How do you grip a surface made largely of methionine? Our target is a Bacteroidota protein containing an acyl-CoA dehydrogenase-like C-terminal domain. The site is mostly helical, with flexible, greasy side chains lying among lysines, an arginine and acidic residues. A binder has to cover the nonpolar surface while leaving those charges with water or a partner.

Here is the target: MKGELDLMTPAMAVAYELTGIPEFGNAPSEIYEKHLAYVKNFKKATLMVAGSAAQKLMMSLAKEQEILMGIADMAVWAYTAESLVLRAQKIAAKQGSEAAALPTDMMKTYLVWAADKINFAGKEALMGFAEGDELKMMLMGMKRFTKVDPFNTKEARRRVAQAMIDKGNYTY

And here is our starting nanobody: QLQLVESGGGLVQAGGSLRLSCTASGSSYIMGWFRQGPGKEREFVAYIIVSDGTTYYADSVKGRFTISRDNAKNTLYLQMNSLKSEDTAVYYCAASKGSGFYPAVWGKGTRVTVSS

Backbone model:
């Protein structure tokens, strides 16, 4: 009664294997696991839009530059988000949570903005080719795949800015 | 080659309930139910995203129908409550290929008849 094969198509299983959580030193922080889950969802949003566009438009997709650019942007933002989470997680695992505080602020700040950007680009792309019940289904998926917990990005940006000012204020 | 087999259809009185099952021979990204009433085009009923359980329902069935999945049995369910005569249709299980939401694989269907 193991459900791992039940949960994914072969293509989705390969996507998870290629983009999944790295196997490195135990970094048990719940925050990084949560943000890696957000990244996985950003990738699901991108794959939903790309796969559905290919199914609907087939050869005509090559002429839909706005849709292709939206998909490309979504992919770039998802992989950038992953890089930031993995970097912060690595710092926390190797140097401790205090050393990772600013990288974590940067990571959390980026994922809030990435969620909104991926959501908007995905919805625009979907509305460019989908209609009716299929569009409603995919808009529901888009909302779910781009949901992140609230985070005060204003205060996080201020903490990062202050740290950069402090480094610049030290005479070298 | 994903295969889908529906079961559970039958005759039921208005206001009654039925549960449809769909056994899948493999996994899919999204699975759902569609139906086709007499002389009508096929219409969407409900879907579920296999990996996280997200569901969506057509307005005509929202609140009366529940889609669910048993991952261990590779089986999709549609619990249909408060059935109406307009729910009379052949119900089809459908699944996507790859990451798209458009159905690519269909079952043969199971007949649901709701009598007054």
């Amino acid at each position: 009664m193991k459900g791992e094969l039940d949960l994914m198509t072969p293509a989705m299983a390969v996507a998870y294997e290629l983009t999944g959580i790295p196997e490195f030193g135990n970094a048990p922080s719940e925050i990084y696991e949560k943000h890696l889950a957000y990244v996985k969802n950003f990738k699901k949003a991108t794959l939903m839009v790309a796969g559905s566009a290919a199914q609907k438009l087939m050869m005509s997709l090559a002429k839909e530059q706005e849709i292709l650019m939206g998909i490309a942007d979504m992919a770039v933002w998802a992989y950038t988000a992953e890089s930031l989470v993995l970097r912060a997680q690595k710092i926390a695992a190797k140097q401790g949570s205090e050393a990772a505080a600013l990288p974590t602020d940067m990571m959390k700040t980026y994922l809030v903005w990435a969620a909104d950007k991926i959501n908007f680009a995905g919805k625009e792309a979907l509305m460019g080719f989908a209609e009716g019940d299929e569009l409603k289904m995919m808009l529901m998926g888009m909302k779910r795949f781009t949901k992140v917990d609230p985070f005060n990005t204003k205060e996080a940006r201020r903490r990062v800015a202050q740290a950069m000012i402090d480094k610049g204020n030290y005479t070298y | 080659q994903l295969q889908l087999v529906e079961s559970g259809g039958g005759l039921v009185q208005a206001g009654g309930s039925l549960r449809l099952s769909c056994t899948a021979s493999g996994s899919s990204y999204i699975m759902g139910w569609f139906r086709q009433g007499p002389g009508k085009e096929r219409e969407f009923v409900a879907y579920i995203i296999v990996s996280d359980g997200t569901t969506y329902y057509a307005d005509s069935v929202k609140g009366r129908f529940t889609i669910s999945r048993d991952n261990a049995k590779n089986t999709l369910y549609l619990q249909m409550n408060s059935l109406k005569s307009e729910d009379t249709a052949v119900y089809y299980c459908a699944a996507s290929k790859g990451s798209g939401f458009y159905p690519a694989v269909w079952g043969k269907g199971t007949r649901v008849t709701v009598s007054s």

Numbering runs sequentially along each chain rather than by an antibody scheme. Every structure and outcome here is a computed prediction, with no affinity measurement behind it.

At the start, the binder's F101 and Y102 lie against a target patch that includes M48, S52 and M138, while its F44, Y47, I49 and Y56 cover the target's M137, M140 and F145. We compare each trial with the best design so far, which I'll call the template.

We begin with Y47→F, which is expected to reduce affinity. The tyrosine rests on the target's M137 and hydrogen-bonds to its backbone. Phenylalanine lacks the hydroxyl, and the variant cannot be placed reliably. Perhaps a large ring here is a poor bargain without a hydrogen bond to pay for it.

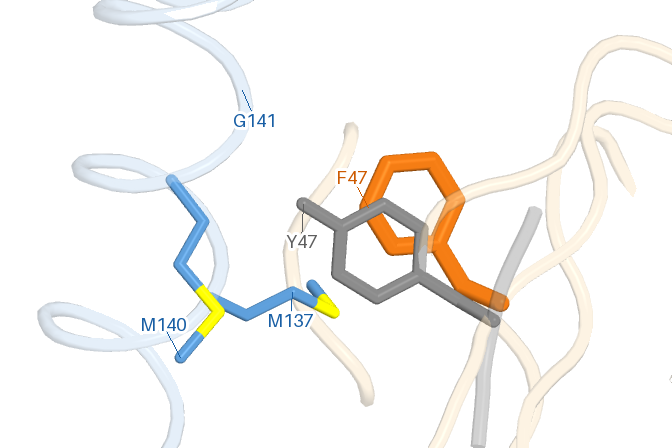
Y47→F near M137, M140 and G141, with the old side chain gray, the new one orange and target residues blue. Throughout, dashed lines are the polar contacts of just the one model drawn; the text goes by what most predictions agree on, which may be fewer bonds.

Next come G98→L and F101→V, and the pair scores below the template. G98 has no steady target contact, but F101 lies against the target's M48, M137 and M138. No convincing complex emerges. Valine may be too short for those methionines, though losing a flexible glycine could also matter.

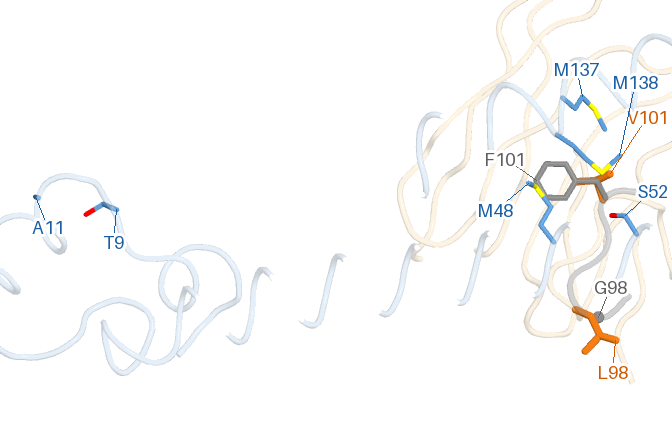
G98→L and F101→V, with target residues including M48, S52, M137 and M138.

Combining S27→R with F101→I is predicted to be damaging. S27 has no lasting target partner, and the variant's position is uncertain. I suspect that branched isoleucine cannot replace a flat ring among methionines, but the two substitutions aren't separated.

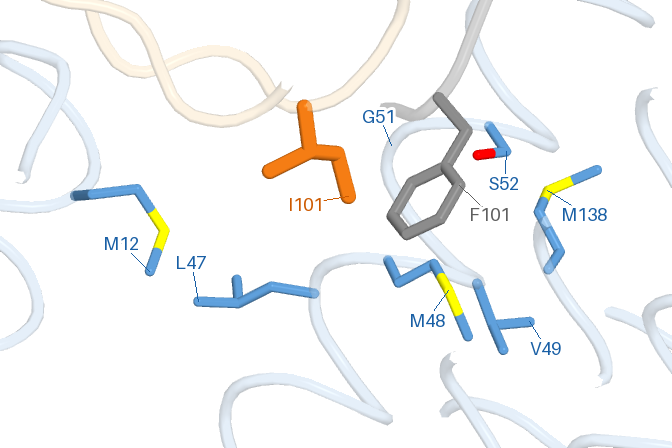
F101→I, overlaid on the earlier design's pose, near the target's M48, S52 and M138.

With G98→V and Y102→F, the nanobody is predicted to bind more weakly. Y102 sits among the target's S52, Q55, K56, E134 and M138, a partly polar setting that may suit its hydroxyl. Valine at 98 could also strain the loop. With no dependable arrangement to inspect, both explanations remain open.

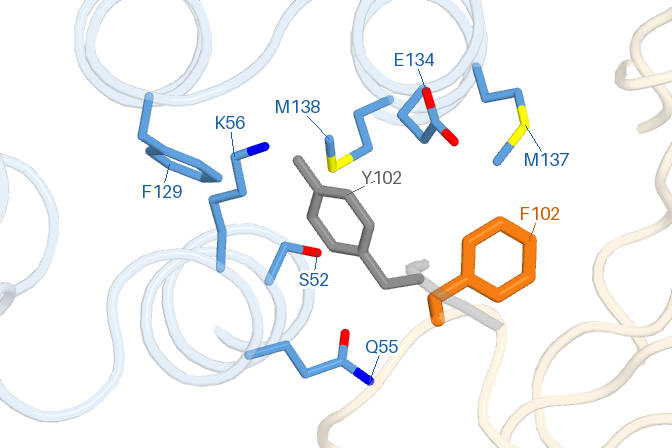
Y102→F, overlaid on the earlier design's pose, near the target's Q55, K56, F129 and E134.

Now take Y29→F with V50→M, a pair expected to enhance affinity. Y29 only grazes the target's K44, and F29 has no steady contact at this stage. Neither does position 50, before or after, so these contacts don't explain the gain. Both substitutions enter the template.

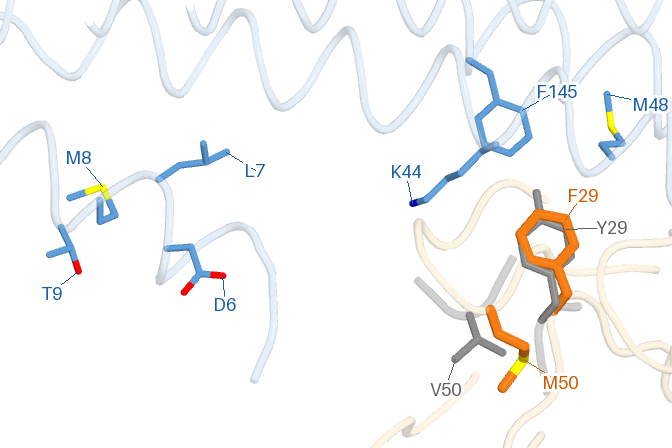
Y29→F and V50→M, with target residues including K44, M48 and F145.

The trial of I30→L with P103→K scores far below this new template. I30 leans on the target's M137 and P103 brushes its E134. You might expect lysine to welcome a nearby glutamate, yet the variant finds no reliable placement. Altered branching at 30 or a charge near nonpolar surface could be responsible.

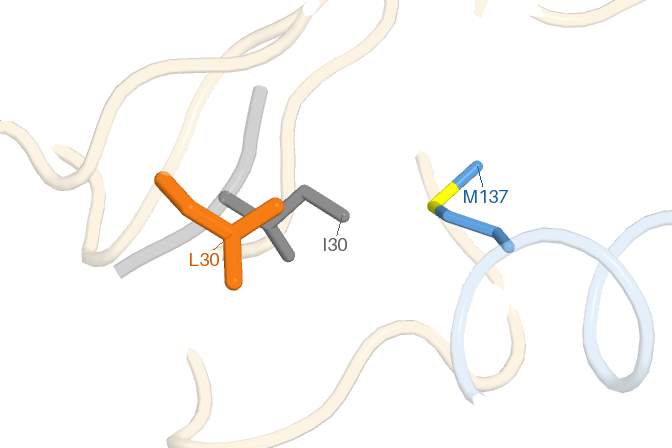
I30→L beside the target's M137.

Together, T54→S and P103→M are expected to make a much stronger binder. In the template, T54 packs against and hydrogen-bonds to the target's R144, whereas serine merely skims it. Position 103 trades a light touch on the target's E134 for one on M137. Elsewhere, the binder's F44 gains a backbone hydrogen bond to the target's D133, and its Y47 regains the bond to M137 seen at the start. The pair may let this whole face settle better, and we carry both forward.

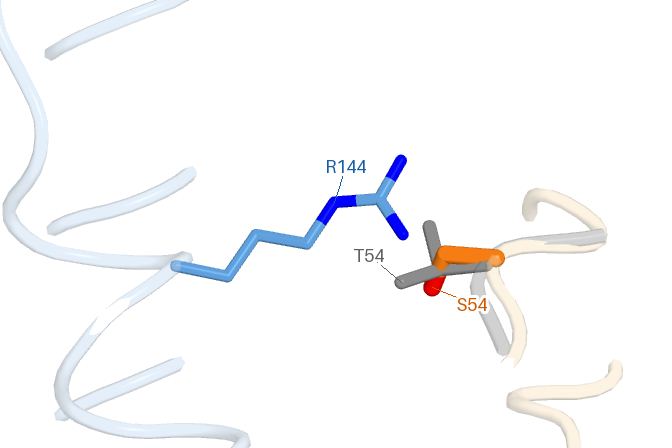
T54→S near the target's R144, with the old binder superimposed on the new pose.

Y47→W is expected to reduce affinity sharply. Tryptophan still contacts the target's M137, but the hydrogen bond to that backbone disappears, as does the one from the binder's F44 to the target's D133. The larger ring probably disturbs how the surfaces meet.

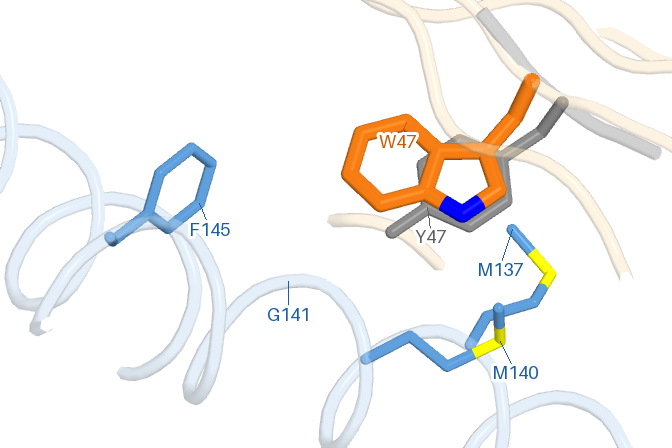
Y47→W with the target's M137, M140, G141 and F145.

For Y102→R, the prediction is much weaker binding. Tyrosine spans target residues from S52 and Q55 across to E134 and M138, and with arginine no trustworthy complex forms. Although the target's E134 offers an opposite charge, its K56 is close too. A neutral ring seems to suit this spot better than a flexible cation.

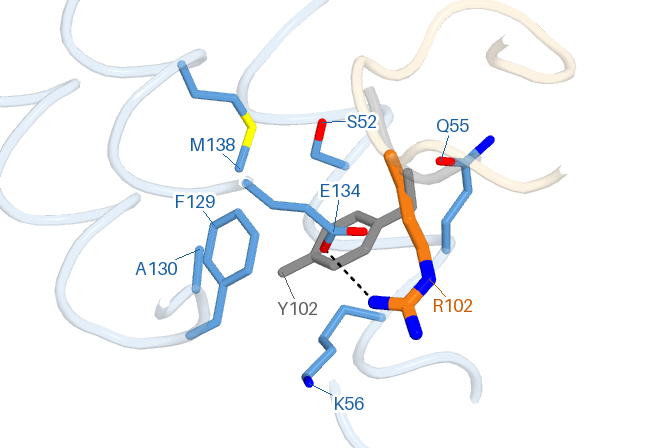
Y102→R among target residues including Q55, K56, E134 and M138.

Making G100→N and F101→S together is predicted to be highly damaging. G100 lightly touches the target's G51, S52 and Q55, while F101 now nestles against its M48, M138 and F145. The variant's placement is unresolved. Asparagine may crowd the helix, serine may leave the greasy patch uncovered, or both.

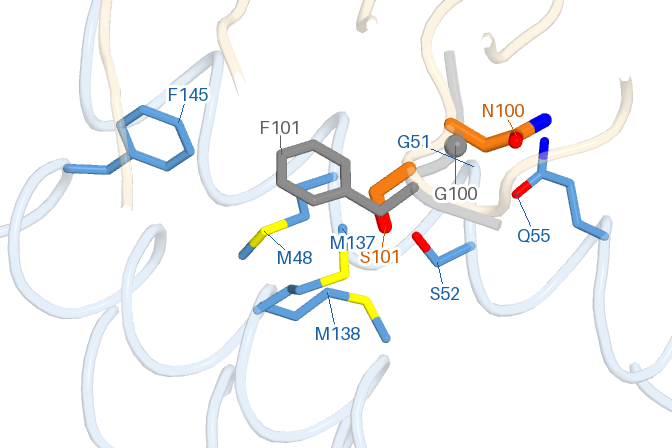
G100→N and F101→S, overlaid on the earlier design's pose, near the target's M48, G51, S52, M138 and F145.

A variant carrying S54→Y and F101→Y scores well below the template. Y54 lies more fully against the target's R144. Y101 keeps its backbone hydrogen bonds to the target's S52 and Q55 but exchanges F145 for M137. Meanwhile the binder's F34, F44 and I49 lose their packing on the target's M137, M140 and F145, respectively. Either added bulk at 54 or a hydroxyl in nonpolar surroundings at 101 might shift the interface.

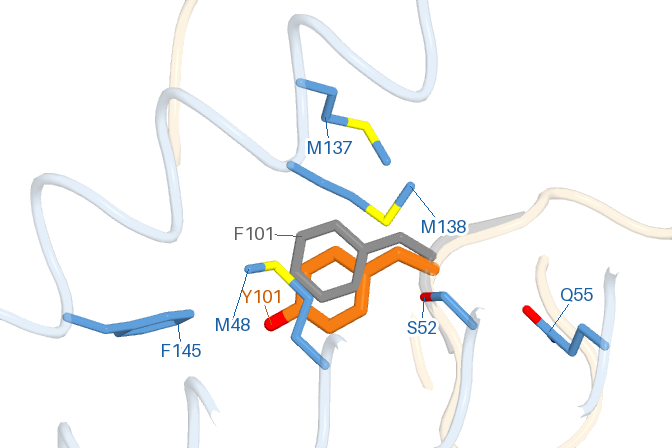
F101→Y with the target's M48, S52, Q55, M137, M138 and F145.

Y47→V is predicted to be advantageous. Valine keeps contact with the target's M137 while giving up the hydrogen bond. The target's D133 leaves the binder's F44 for packing with F34 and a salt bridge with R42, and the binder's D52 pairs with the target's K40. So the hydrogen bond at 47 is dispensable, perhaps because a compact side chain permits a different seating. V47 joins the template.

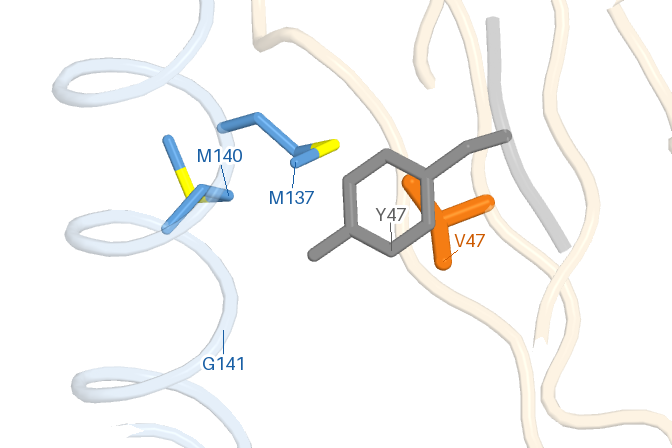
Y47→V beside the target's M137, M140 and G141.

With Y56→Q, we expect a far weaker binder. The tyrosine spreads across the target's M137, M140, G141, R144 and F145 and hydrogen-bonds to the M137 backbone. Glutamine retains only G141, presumably because it lacks the ring's breadth. The binder's F101 picks up the target's M137, but its F34 and I49 lose packing, and its K62 approaches the like-charged R144 of the target.

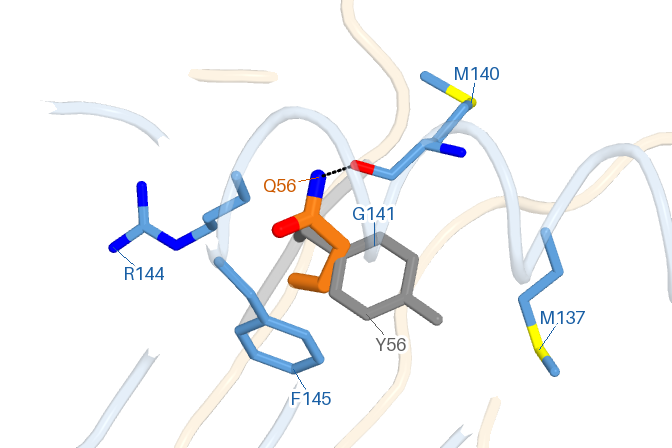
Y56→Q against the target's M137, M140, G141, R144 and F145.

G100→A adds just a methyl group and is expected to reduce affinity greatly. Glycine skims the target's G51, S52 and Q55, and the alanine variant has no well-defined position. There may be no room against the helix, or the loop may need a backbone shape that favors glycine.

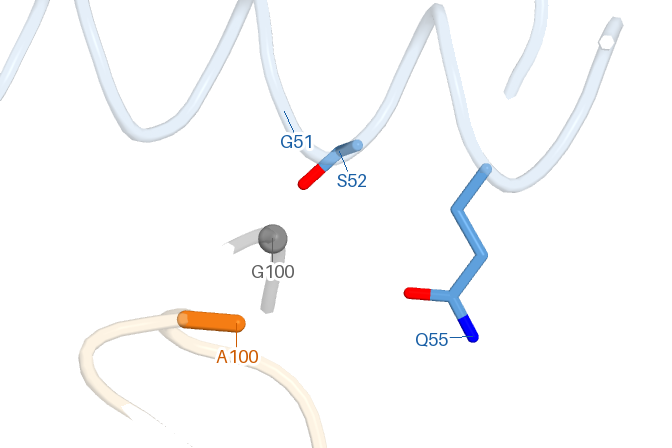
G100→A next to the target's G51, S52 and Q55.

Pair V47→W with S99→V, and the design is predicted to bind much more weakly. Locally, little changes: position 47 still meets the target's M137, and 99 still grazes its L47 and G51. The binder's Y102 and M103 even gain packing on the target's A130 and M137. But the binder's I49 loses the target's F145, and the D52 salt bridge and Y56 hydrogen bond go too. Tryptophan is the likelier cause given its earlier result, though valine may contribute.

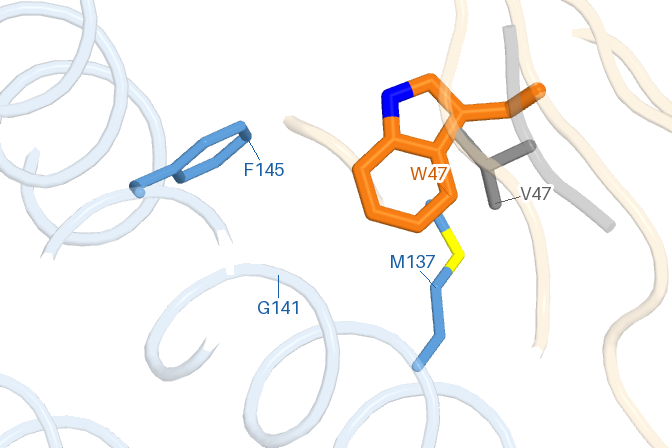
V47→W near the target's M137, G141 and F145.

F101→L scores far below the template. Phenylalanine contacts the target's M48, M138 and F145 while its backbone bonds to S52 and Q55, and leucine yields no credible complex. Because this substitution stands alone, it suggests that being hydrophobic is insufficient here and that the ring's size and flatness matter.

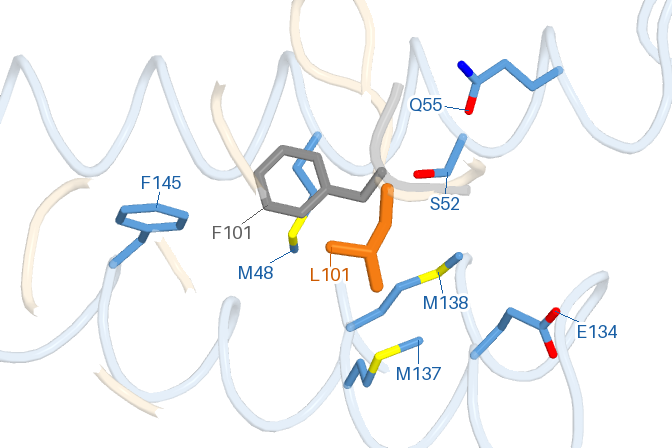
F101→L among target residues including M48, S52, Q55, M138 and F145.

The best design overall carries Y29→F, Y47→V, V50→M, T54→S and P103→M. It is predicted to bind much more tightly than the start, with a confidently modelled interface.

Here is its sequence: QLQLVESGGGLVQAGGSLRLSCTASGSSFIMGWFRQGPGKEREFVAVIIMSDGSTYYADSVKGRFTISRDNAKNTLYLQMNSLKSEDTAVYYCAASKGSGFYMAVWGKGTRVTVSS

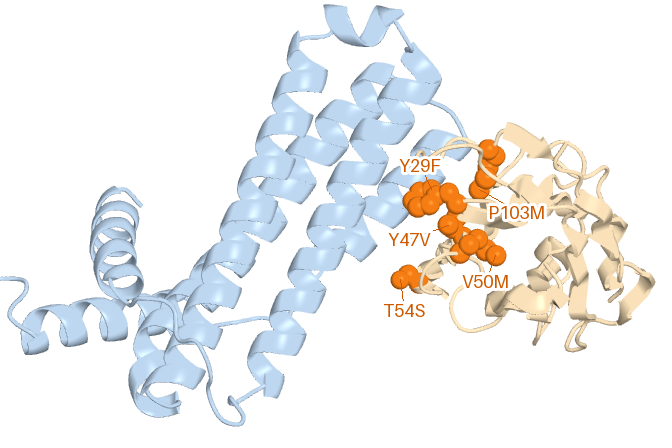
The whole final complex, with the target pale blue, the binder pale orange and side chains that differ from the start as orange spheres.

So what does this target want? The predictions favor a binder loop with glycine at 100, phenylalanine at 101 against the target's M48, M138 and F145, and tyrosine at 102 on the more polar patch alongside. The loop's backbone supplies hydrogen bonds to the target's S52 and Q55. They also favor a broad tyrosine at binder position 56 and a compact valine at 47, which joins the binder's F34 and F44 around the target's M137.

Around that core, the favored model pairs the binder's R42 with the target's D133, and its D52 with the target's K40 and K44. The binder's S54 hydrogen-bonds to that same K44, while its F29 and I49 cover the target's L47 and F145. F29, M50, S54 and M103 arrive in pairs, so their individual worth is unknown.

The predictions argue against tryptophan or phenylalanine at binder position 47, even a small side chain at 100, and giving up the rings at 56, 101 or 102. On this methionine-rich surface, they favor aromatic side chains at particular spots, with small neighbors that appear to let them settle.